Fitting an antibody to the strands of a DUF6916 domain

How can one binding surface suit both charged and greasy side chains? The site on this target, a DUF6916 domain-containing protein from Pseudomonadota, mixes lysine and glutamates with valines and phenylalanine. A binder has to cover the nonpolar parts while finding partners for the polar groups it buries.

The target sequence is: MSLPDKELFEAHIDDVFEIDFDGQNKSQCHIKEINTSTAPMVKQNSKQFSVVFLTAGPQVYEQGVYAVSHAKLGVFELFLVPVFGDEKEVHYEAVFT

The starting antibody Fv is: VH: QVQLQQSGAELVKPGASVKLSCKASGYYSTRSYIYWVKQRPGQGLEWIGEIRFADGETNFNEKFKSKATLTVDKSSSTAYMQLSSLTSEDSAVYYCTRESIMRYWGQGTLVTVSA VL: DIQMTQSPASLSVSVGETVTITCRASENINQLLAWYQQKQGKSPQLLVYAASILQDGVPSRFSGSGSGTQYSLKINSLQSEDFGSYYCQHHYKLPLTFGGGTKLEIK

Structure prediction before any mutation:
Amino acid sequence: MSLPDKELFEAHIDDVFEIDFDGQNKSQCHIKEINTSTAPMVKQNSKQFSVVFLTAGPQVYEQGVYAVSHAKLGVFELFLVPVFGDEKEVHYEAVFT
Amino acid sequence: QVQLQQSGAELVKPGASVKLSCKASGYYSTRSYIYWVKQRPGQGLEWIGEIRFADGETNFNEKFKSKATLTVDKSSSTAYMQLSSLTSEDSAVYYCTRESIMRYWGQGTLVTVSA
Amino acid sequence: DIQMTQSPASLSVSVGETVTITCRASENINQLLAWYQQKQGKSPQLLVYAASILQDGVPSRFSGSGSGTQYSLKINSLQSEDFGSYYCQHHYKLPLTFGGGTKLEIK
């Protein structure tokens, strides 16, 4: 399965996605943020970007590769890293290169 | 190369207010947050608070709740921080950043409070 | 609020040495910890997040580790461009807080 590009995620930025963390129930999530890097140590490559997904808390899943699905974009595997995790919401980052 | 462009240095008198700006370029998501961080000369970093572009929702470090007011203008992709009732303790460099891991930093705005 | 206790406050070291900076959280932060480098007169720059994930573009001589309340940043084979100040910061919950910083000086 090919991964969506930044523009495809932007076109669906307000849509619901789902993450399968445990093989049983899918967690509903939303796109919190899409970023392009301008940090001094990052290559100038217009294809590099990150997507931060927001899920309900309080459970924070460990970083890993998880299946992410969208009704129109299909199913794709992303390496997700938790970057925030309070009682109400958890944020996961995926970096695309 | 900077995705966050901050307004220029400010020299202000005690008791006045100042409004700092942070323009986010190349960024279109209204669900992102802008964070503000204070650094006094020769001292560490303090998180002031955050604001979400989508609806202006804010959260503050309690220490700064009465000092700082955060606003956004979605049409210009610009976040603002107003500091009120300035004292010498407010003399610092103020940064805007993105998200809890603060991957992207503005260049900082120096505020000097001097009689 | 979560207190971040960073040590040492300063170090004087030579190029080529290995440096370890530590950060203790007052409660479990589930590895949601970042490290920043700040050179004199510049904005901080992210080095590591989620305790051990190296930000893209950061040299591999930097590494982060830890779990629970105890975390470290290690710099192998220190280079002259590595001195400056280093800060830890948890990204676990609000309010976000930083360690007090470590000033790394060349001997």
């Amino acid at each position: 399965m090919s991964l969506p590009d930044k523009e495809l995620f932007e076109a669906h930025i307000d849509d619901v996605f789902e993450i399968d963390f445990d093989g049983q129930n899918k967690s509903q999530c939303h796109i919190k943020e899409i970023n392009t890097s301008t940090a001094p140590m990052v290559k100038q490559n217009s294809k590099q970007f990150s997507v931060v997904f927001l899920t309900a808390g309080p459970q924070v899943y460990e970083q890993g590769v998880y299946a992410v699905s969208h009704a129109k974009l299909g199913v794709f595997e992303l390496f997700l890293v938790p970057v925030f995790g309070d009682e109400k919401e958890v944020h996961y980052e995926a970096v695309f290169t | 190369q900077v995705q966050l462009q901050q307004s220029g240095a400010e020299l202000v008198k005690p008791g006045a207010s100042v409004k700092l700006s942070c323009k986010a370029s190349g960024y279109y998501s209204t669900r992102s947050y802008i964070y503000w961080v204070k650094q006094r000369p020769g001292q560490g970093l303090e998180w002031i608070g955050e604001i979400r572009f989508a609806d202006g929702e804010t959260n503050f470090n309690e220490k700064f709740k009465s000092k700082a007011t955060l606003t956004v203008d979605k049409s210009s992709s610009t976040a603002y921080m107003q500091l009120s009732s300035l004292t010498s303790e407010d003399s610092a460099v103020y940064y805007c950043t993105r998200e809890s891991i603060m991957r992207y930093w503005g260049q900082g705005t120096l505020v000097t409070v001097s009689a | 609020d979560i207190q971040m206790t960073q040590s040492p406050a300063s170090l004087s070291v030579s190029v080529g040495e290995t440096v370890t900076i530590t950060c203790r959280a007052s409660e479990n932060i589930n590895q949601l910890l970042a490290w920043y480098q700040q050179k004199q007169g510049k904005s901080p720059q992210l080095l590591v997040y989620a305790a051990s994930i190296l930000q893209d573009g950061v040299p591999s001589r930097f590494s982060g580790s830890g779990s629970g309340t105890q975390y470290s940043l290690k710099i192998n084979s220190l280079q002259s461009e590595d001195f400056g100040s280093y800060y830890c910061q948890h990204h676990y919950k609000l309010p976000l807080t930083f360690g007090g910083g470590t000033k790394l000086e060349i001997k």

Structures and effects on binding are all plausible guesses from a structure prediction model, not measurements. Numbering is sequential along each chain. Binder residues are marked heavy-chain or light-chain, and unmarked residues are the target's. Each mutant is compared with the parent sequence, the best design so far.

Light-chain I53, in CDR-L2, rests against V81. Is light-chain I53R a neutral change for binding? Yes, it is predicted to be neutral, and the parent sequence stays. Arginine touches both F79 and V81, its long stem probably standing in for isoleucine.

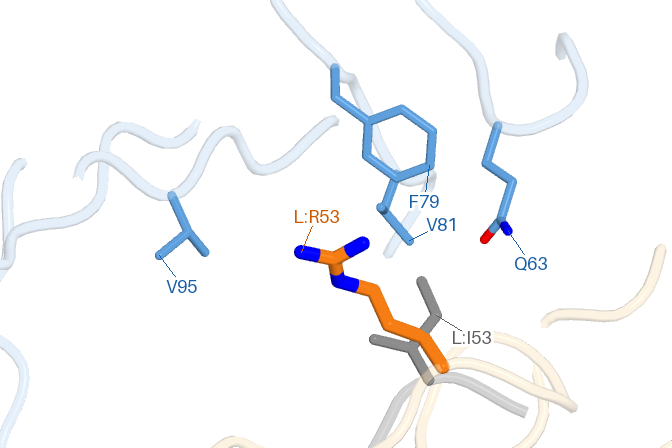
Light-chain I53R near target F79 and V81, with the old side chain gray, the new one orange and target residues blue. Here and below, any dashes link polar atoms that lie close in one sampled model; the text follows the consensus of the predictions, so the two can differ.

Heavy-chain Y33, in CDR-H1, only grazes K32. Does heavy-chain Y33D leave affinity intact? No, predicted affinity actually increases, and this mutant becomes the parent sequence. Aspartate forms a salt bridge with K32, which likely outweighs its closeness to the negatively charged E89.

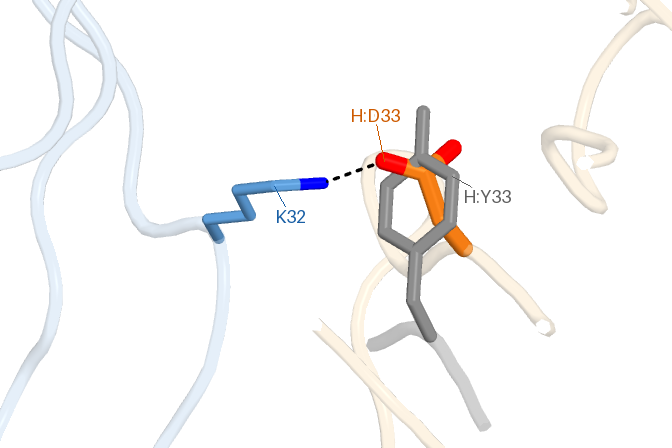
Heavy-chain Y33D beside target K32.

Heavy-chain R52, in CDR-H2, pairs with E89 while lying near the positive K32. Heavy-chain R103, in CDR-H3, touches N35 and pairs with E93. Does binding rise after heavy-chain R52L and R103H? No, it is predicted to fall, so both are dropped. Leucine finds no lasting contact, and histidine only hydrogen-bonds to E93. Either lost salt bridge could be responsible.

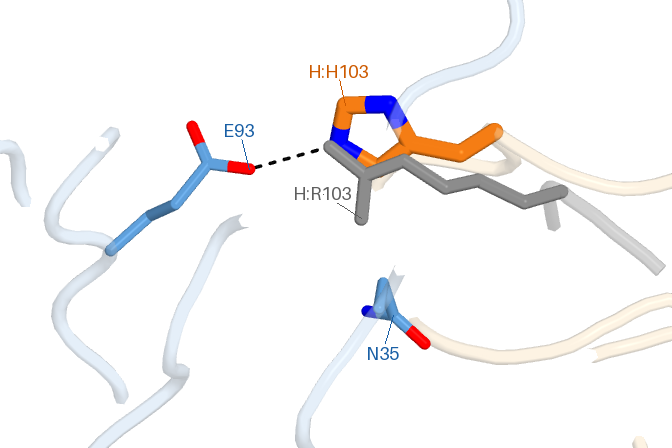
Heavy-chain R103H with target N35 and E93.

Heavy-chain Y27 lies against E10, while heavy-chain E99 pairs with K32 close to the like-charged E33. Are heavy-chain Y27F and E99P neutral together? Yes, the model finds little difference, and neither is kept. Phenylalanine skims N35, and proline skims K32 and E33. Relief from repulsion may offset the lost salt bridge.

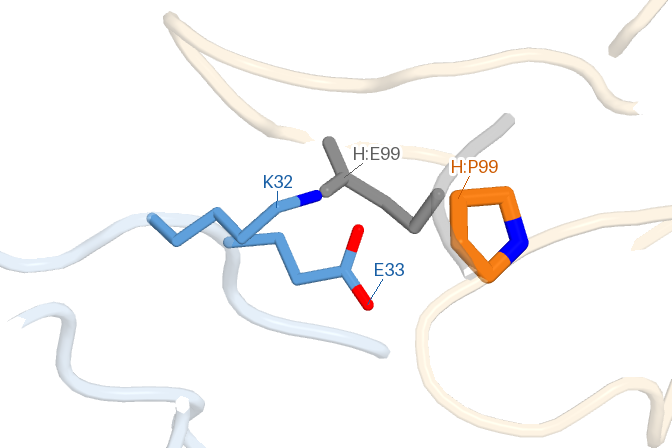
Heavy-chain E99P with target K32 and E33.

In CDR-L2 of this parent sequence, light-chain I53 and Q55 just brush V81 and S37, respectively. Do light-chain I53Y and Q55L leave affinity intact? Yes, predicted affinity holds, and the parent sequence stays. Tyrosine leans on V81 and hydrogen-bonds to Q63, while leucine lightly meets T38 and A39. These contacts may be too peripheral to matter.

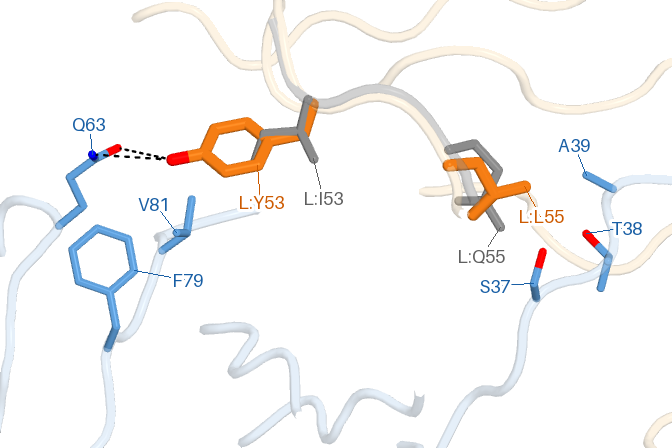
Light-chain I53Y and Q55L with target T38, A39, Q63 and V81.

Heavy-chain R31 hydrogen-bonds to H30 and, through its backbone, to K32. Heavy-chain R98 only grazes E33. Does binding rise after heavy-chain R31I and R98P? No, computed binding falls, and the pair is discarded. The antibody shifts, leaving isoleucine faintly touching E33 and proline without a lasting contact. Either substitution might unsettle CDR-H1, which also loses contacts with E10, I13 and I31.

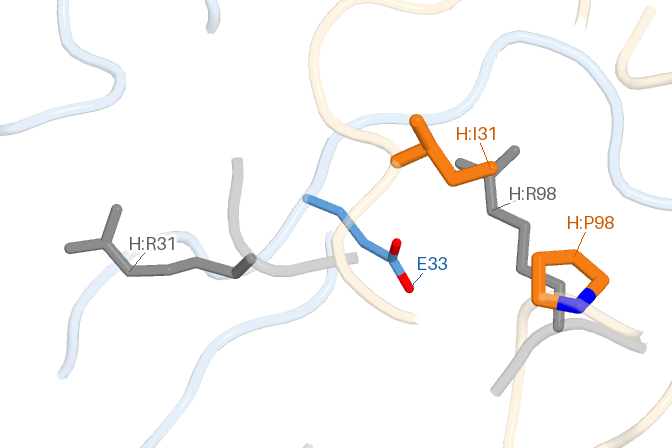
Heavy-chain R31I and R98P near target E33, with the old binder laid onto the new pose.

Heavy-chain Y104 touches T38 and hydrogen-bonds to N35 and the T36 backbone. Light-chain Y92, in CDR-L3, makes a backbone hydrogen bond with G85. Are heavy-chain Y104H and light-chain Y92N neutral? Yes, neutral in the prediction, and neither is adopted. Histidine scarcely reaches N35, but asparagine keeps the G85 bond, which needs no particular side chain. New hydrogen bonds elsewhere, to E33 and S37, may compensate.

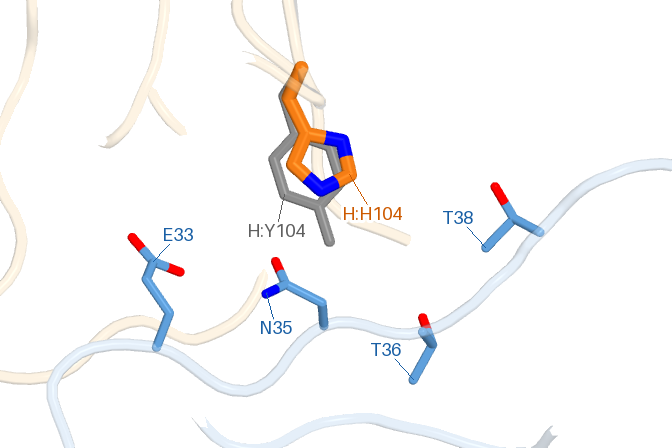
Heavy-chain Y104H with target N35, T36 and T38.

Heavy-chain E57, in CDR-H2, makes a glancing contact with K88. Does heavy-chain E57Q leave affinity intact? Yes, modelled affinity is intact, and the parent sequence stays. Glutamine has no regular partner, suggesting that the original charge contributes little.

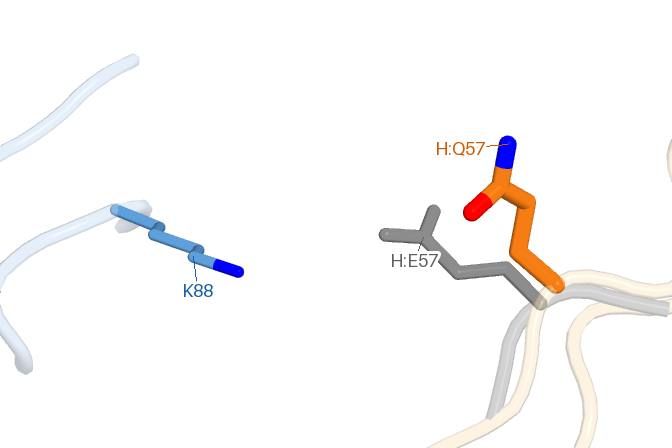
Heavy-chain E57Q near target K88.

Light-chain Y49, a framework residue, sits against V83 and E93 and hydrogen-bonds to the latter. Does binding rise after light-chain Y49W? No, it is expected to fall, so tyrosine stays. Tryptophan spreads over V81, V83, E93 and V95 but loses the hydrogen bond. Covering a carboxylate without bonding to it probably costs more than the added packing returns.

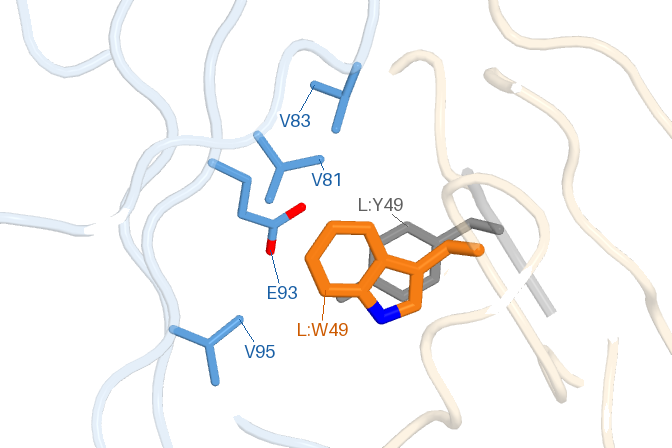
Light-chain Y49W with target V81, V83, E93 and V95.

Heavy-chain Y28, in CDR-H1, brushes I13. Is heavy-chain Y28R neutral? Yes, it is computed to be neutral and is not kept. Arginine lies against E10 and makes a backbone hydrogen bond with I34, but its neighbours lose or exchange contacts. The loop seems to rearrange without net gain.

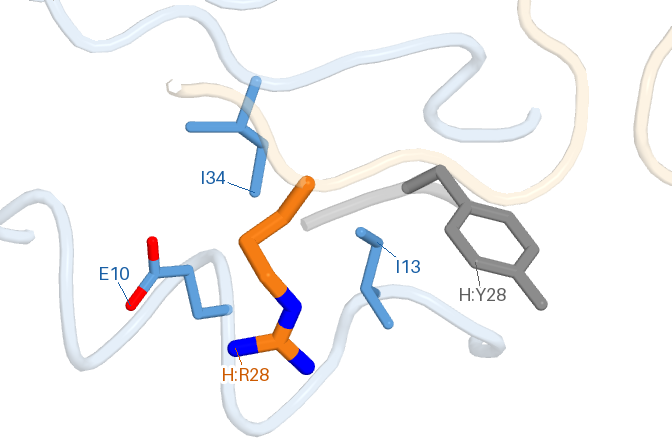
Heavy-chain Y28R with target E10, I13 and I34.

Heavy-chain N59 skims K88, while heavy-chain R103 touches N35 and pairs with E93. Do heavy-chain N59M and R103K leave affinity intact? Yes, it holds in the model, and the parent sequence stays. Methionine makes no lasting contact, and lysine preserves the E93 salt bridge. Positive charge may therefore matter more here than arginine's shape.

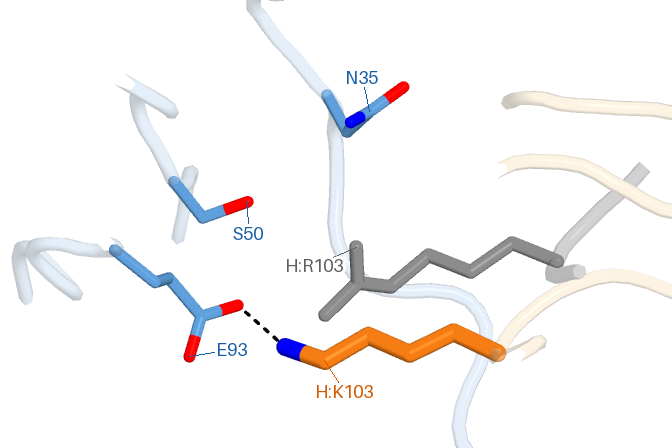
Heavy-chain R103K with target N35, S50 and E93.

Heavy-chain S29 nestles against I13 and K32 and hydrogen-bonds to the I31 backbone. Heavy-chain Y104 contacts N35, T36 and T38. Does binding rise after heavy-chain S29I and Y104V? No, predicted binding falls, and both are dropped. Isoleucine loses hold of the target, and valine merely grazes T38. Neither side chain can hydrogen-bond. Since the mutant with histidine at heavy-chain 104 tolerates losing similar contacts, the serine is a plausible but unproven source of the drop.

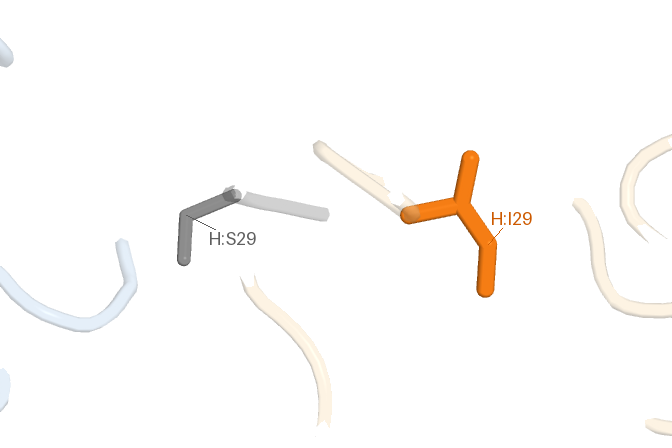
Heavy-chain S29I, with the old binder laid onto the new pose and no target residue close enough to draw.

Light-chain L32, in CDR-L1, rests against V83, and heavy-chain R103 touches N35 and pairs with E93. Are heavy-chain R103N and light-chain L32Y neutral? No, they are predicted to be severely detrimental and are discarded. The model cannot place this mutant reliably, so its contacts offer no explanation. Losing the salt bridge or burying a hydroxyl could each contribute.

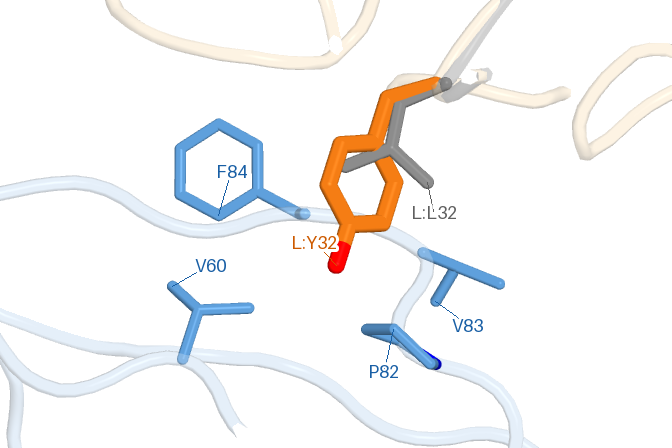
Light-chain L32Y near target V60, P82, V83 and F84, with the mutant laid onto the earlier design's pose.

Heavy-chain T30 hydrogen-bonds to D14 through its backbone and side chain, and light-chain L32 touches V83. Do heavy-chain T30S and light-chain L32F leave affinity intact? No, computed affinity increases, and this mutant becomes the parent sequence. Serine keeps the D14 bonds, while phenylalanine covers P82, V83 and F84. Broader nonpolar packing is a likely reason, although neither substitution is tested alone.

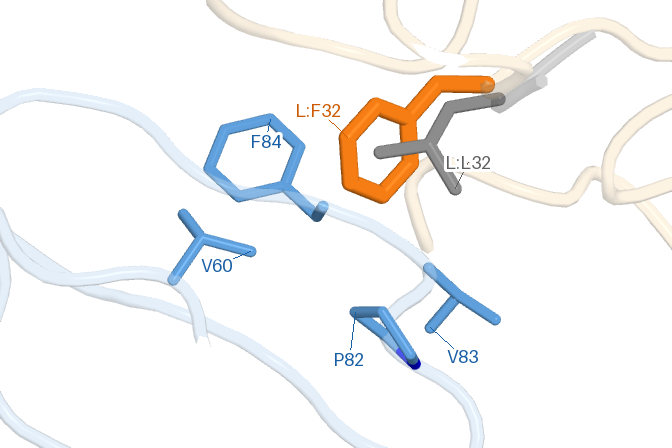
Light-chain L32F with target V60, P82, V83 and F84.

Heavy-chain R31 now lies along H30, K32 and L54, hydrogen-bonding to the first two. Light-chain H91 touches V83 and bonds to its backbone. Does binding rise after heavy-chain R31Y and light-chain H91L? No, it stays flat in the prediction, and neither is kept. Tyrosine reproduces the arginine's contacts. Leucine instead meets F84 and makes a backbone bond with G85, apparently an even trade.

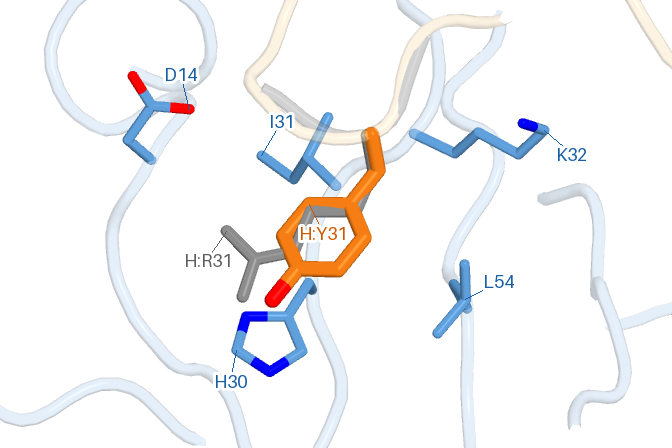
Heavy-chain R31Y with target H30, K32 and L54.

With heavy-chain R31 again contacting H30, K32 and L54, is heavy-chain R31Y neutral by itself? Yes, it is predicted to be neutral, and the parent sequence stays. Tyrosine still lies against H30 and K32 and keeps the backbone bond to K32, though the H30 hydrogen bond and L54 contact disappear. Positive charge seems dispensable here.

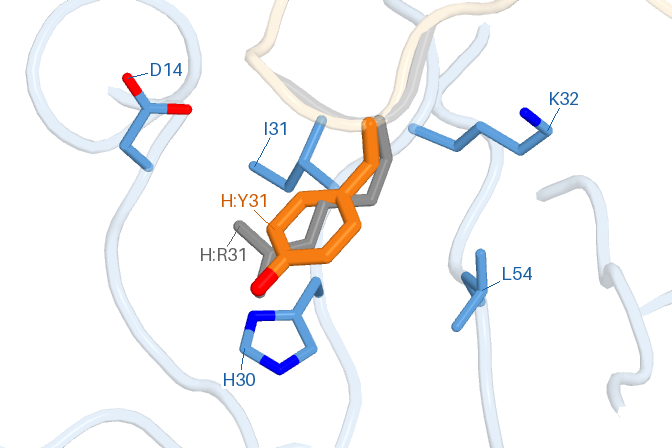
Heavy-chain R31Y alone, with target H30, K32 and L54.

The best design carries heavy-chain T30S and Y33D and light-chain L32F. It is predicted to bind far better than the starting antibody, with a confidently modelled interface.

Its sequence is: VH: QVQLQQSGAELVKPGASVKLSCKASGYYSSRSDIYWVKQRPGQGLEWIGEIRFADGETNFNEKFKSKATLTVDKSSSTAYMQLSSLTSEDSAVYYCTRESIMRYWGQGTLVTVSA VL: DIQMTQSPASLSVSVGETVTITCRASENINQFLAWYQQKQGKSPQLLVYAASILQDGVPSRFSGSGSGTQYSLKINSLQSEDFGSYYCQHHYKLPLTFGGGTKLEIK

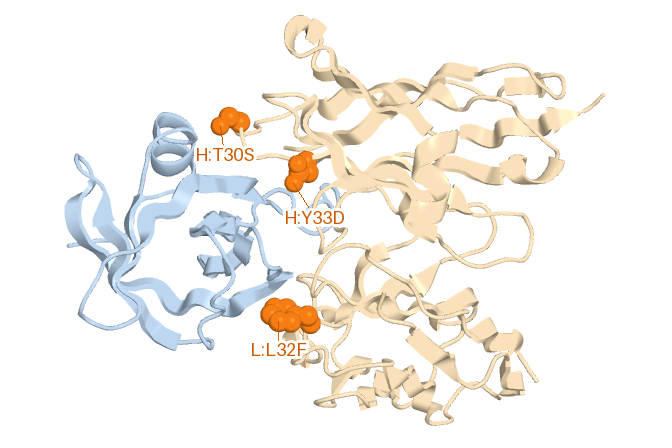
The final complex, with the target pale blue, the binder pale orange and side chains that differ from the start as orange spheres.

So what does this target want from a binder? The predictions favor matched charges, most clearly aspartate at heavy-chain 33 facing K32. Less directly, they favor arginine or lysine at heavy-chain 103 for E93, and perhaps arginine at heavy-chain 52 for E89. They also favor small hydroxyl side chains at heavy-chain 29 and 30, bonding to the I31 backbone and D14, followed by arginine or tyrosine at heavy-chain 31 along H30 and K32.

On the nonpolar side, the favored design puts phenylalanine at light-chain 32 over P82, V83 and F84, with heavy-chain I101 also against V83. Tyrosine at light-chain 49 both touches V83 and bonds to E93. Light-chain 53 and heavy-chain 28 and 57 appear tolerant of change.

The predictions argue against tryptophan at light-chain 49. With less certainty, because the evidence comes from paired substitutions, they also argue against removing the charge at heavy-chain 103 or replacing the hydrogen-bonding residues of CDR-H1 with branched, greasy ones.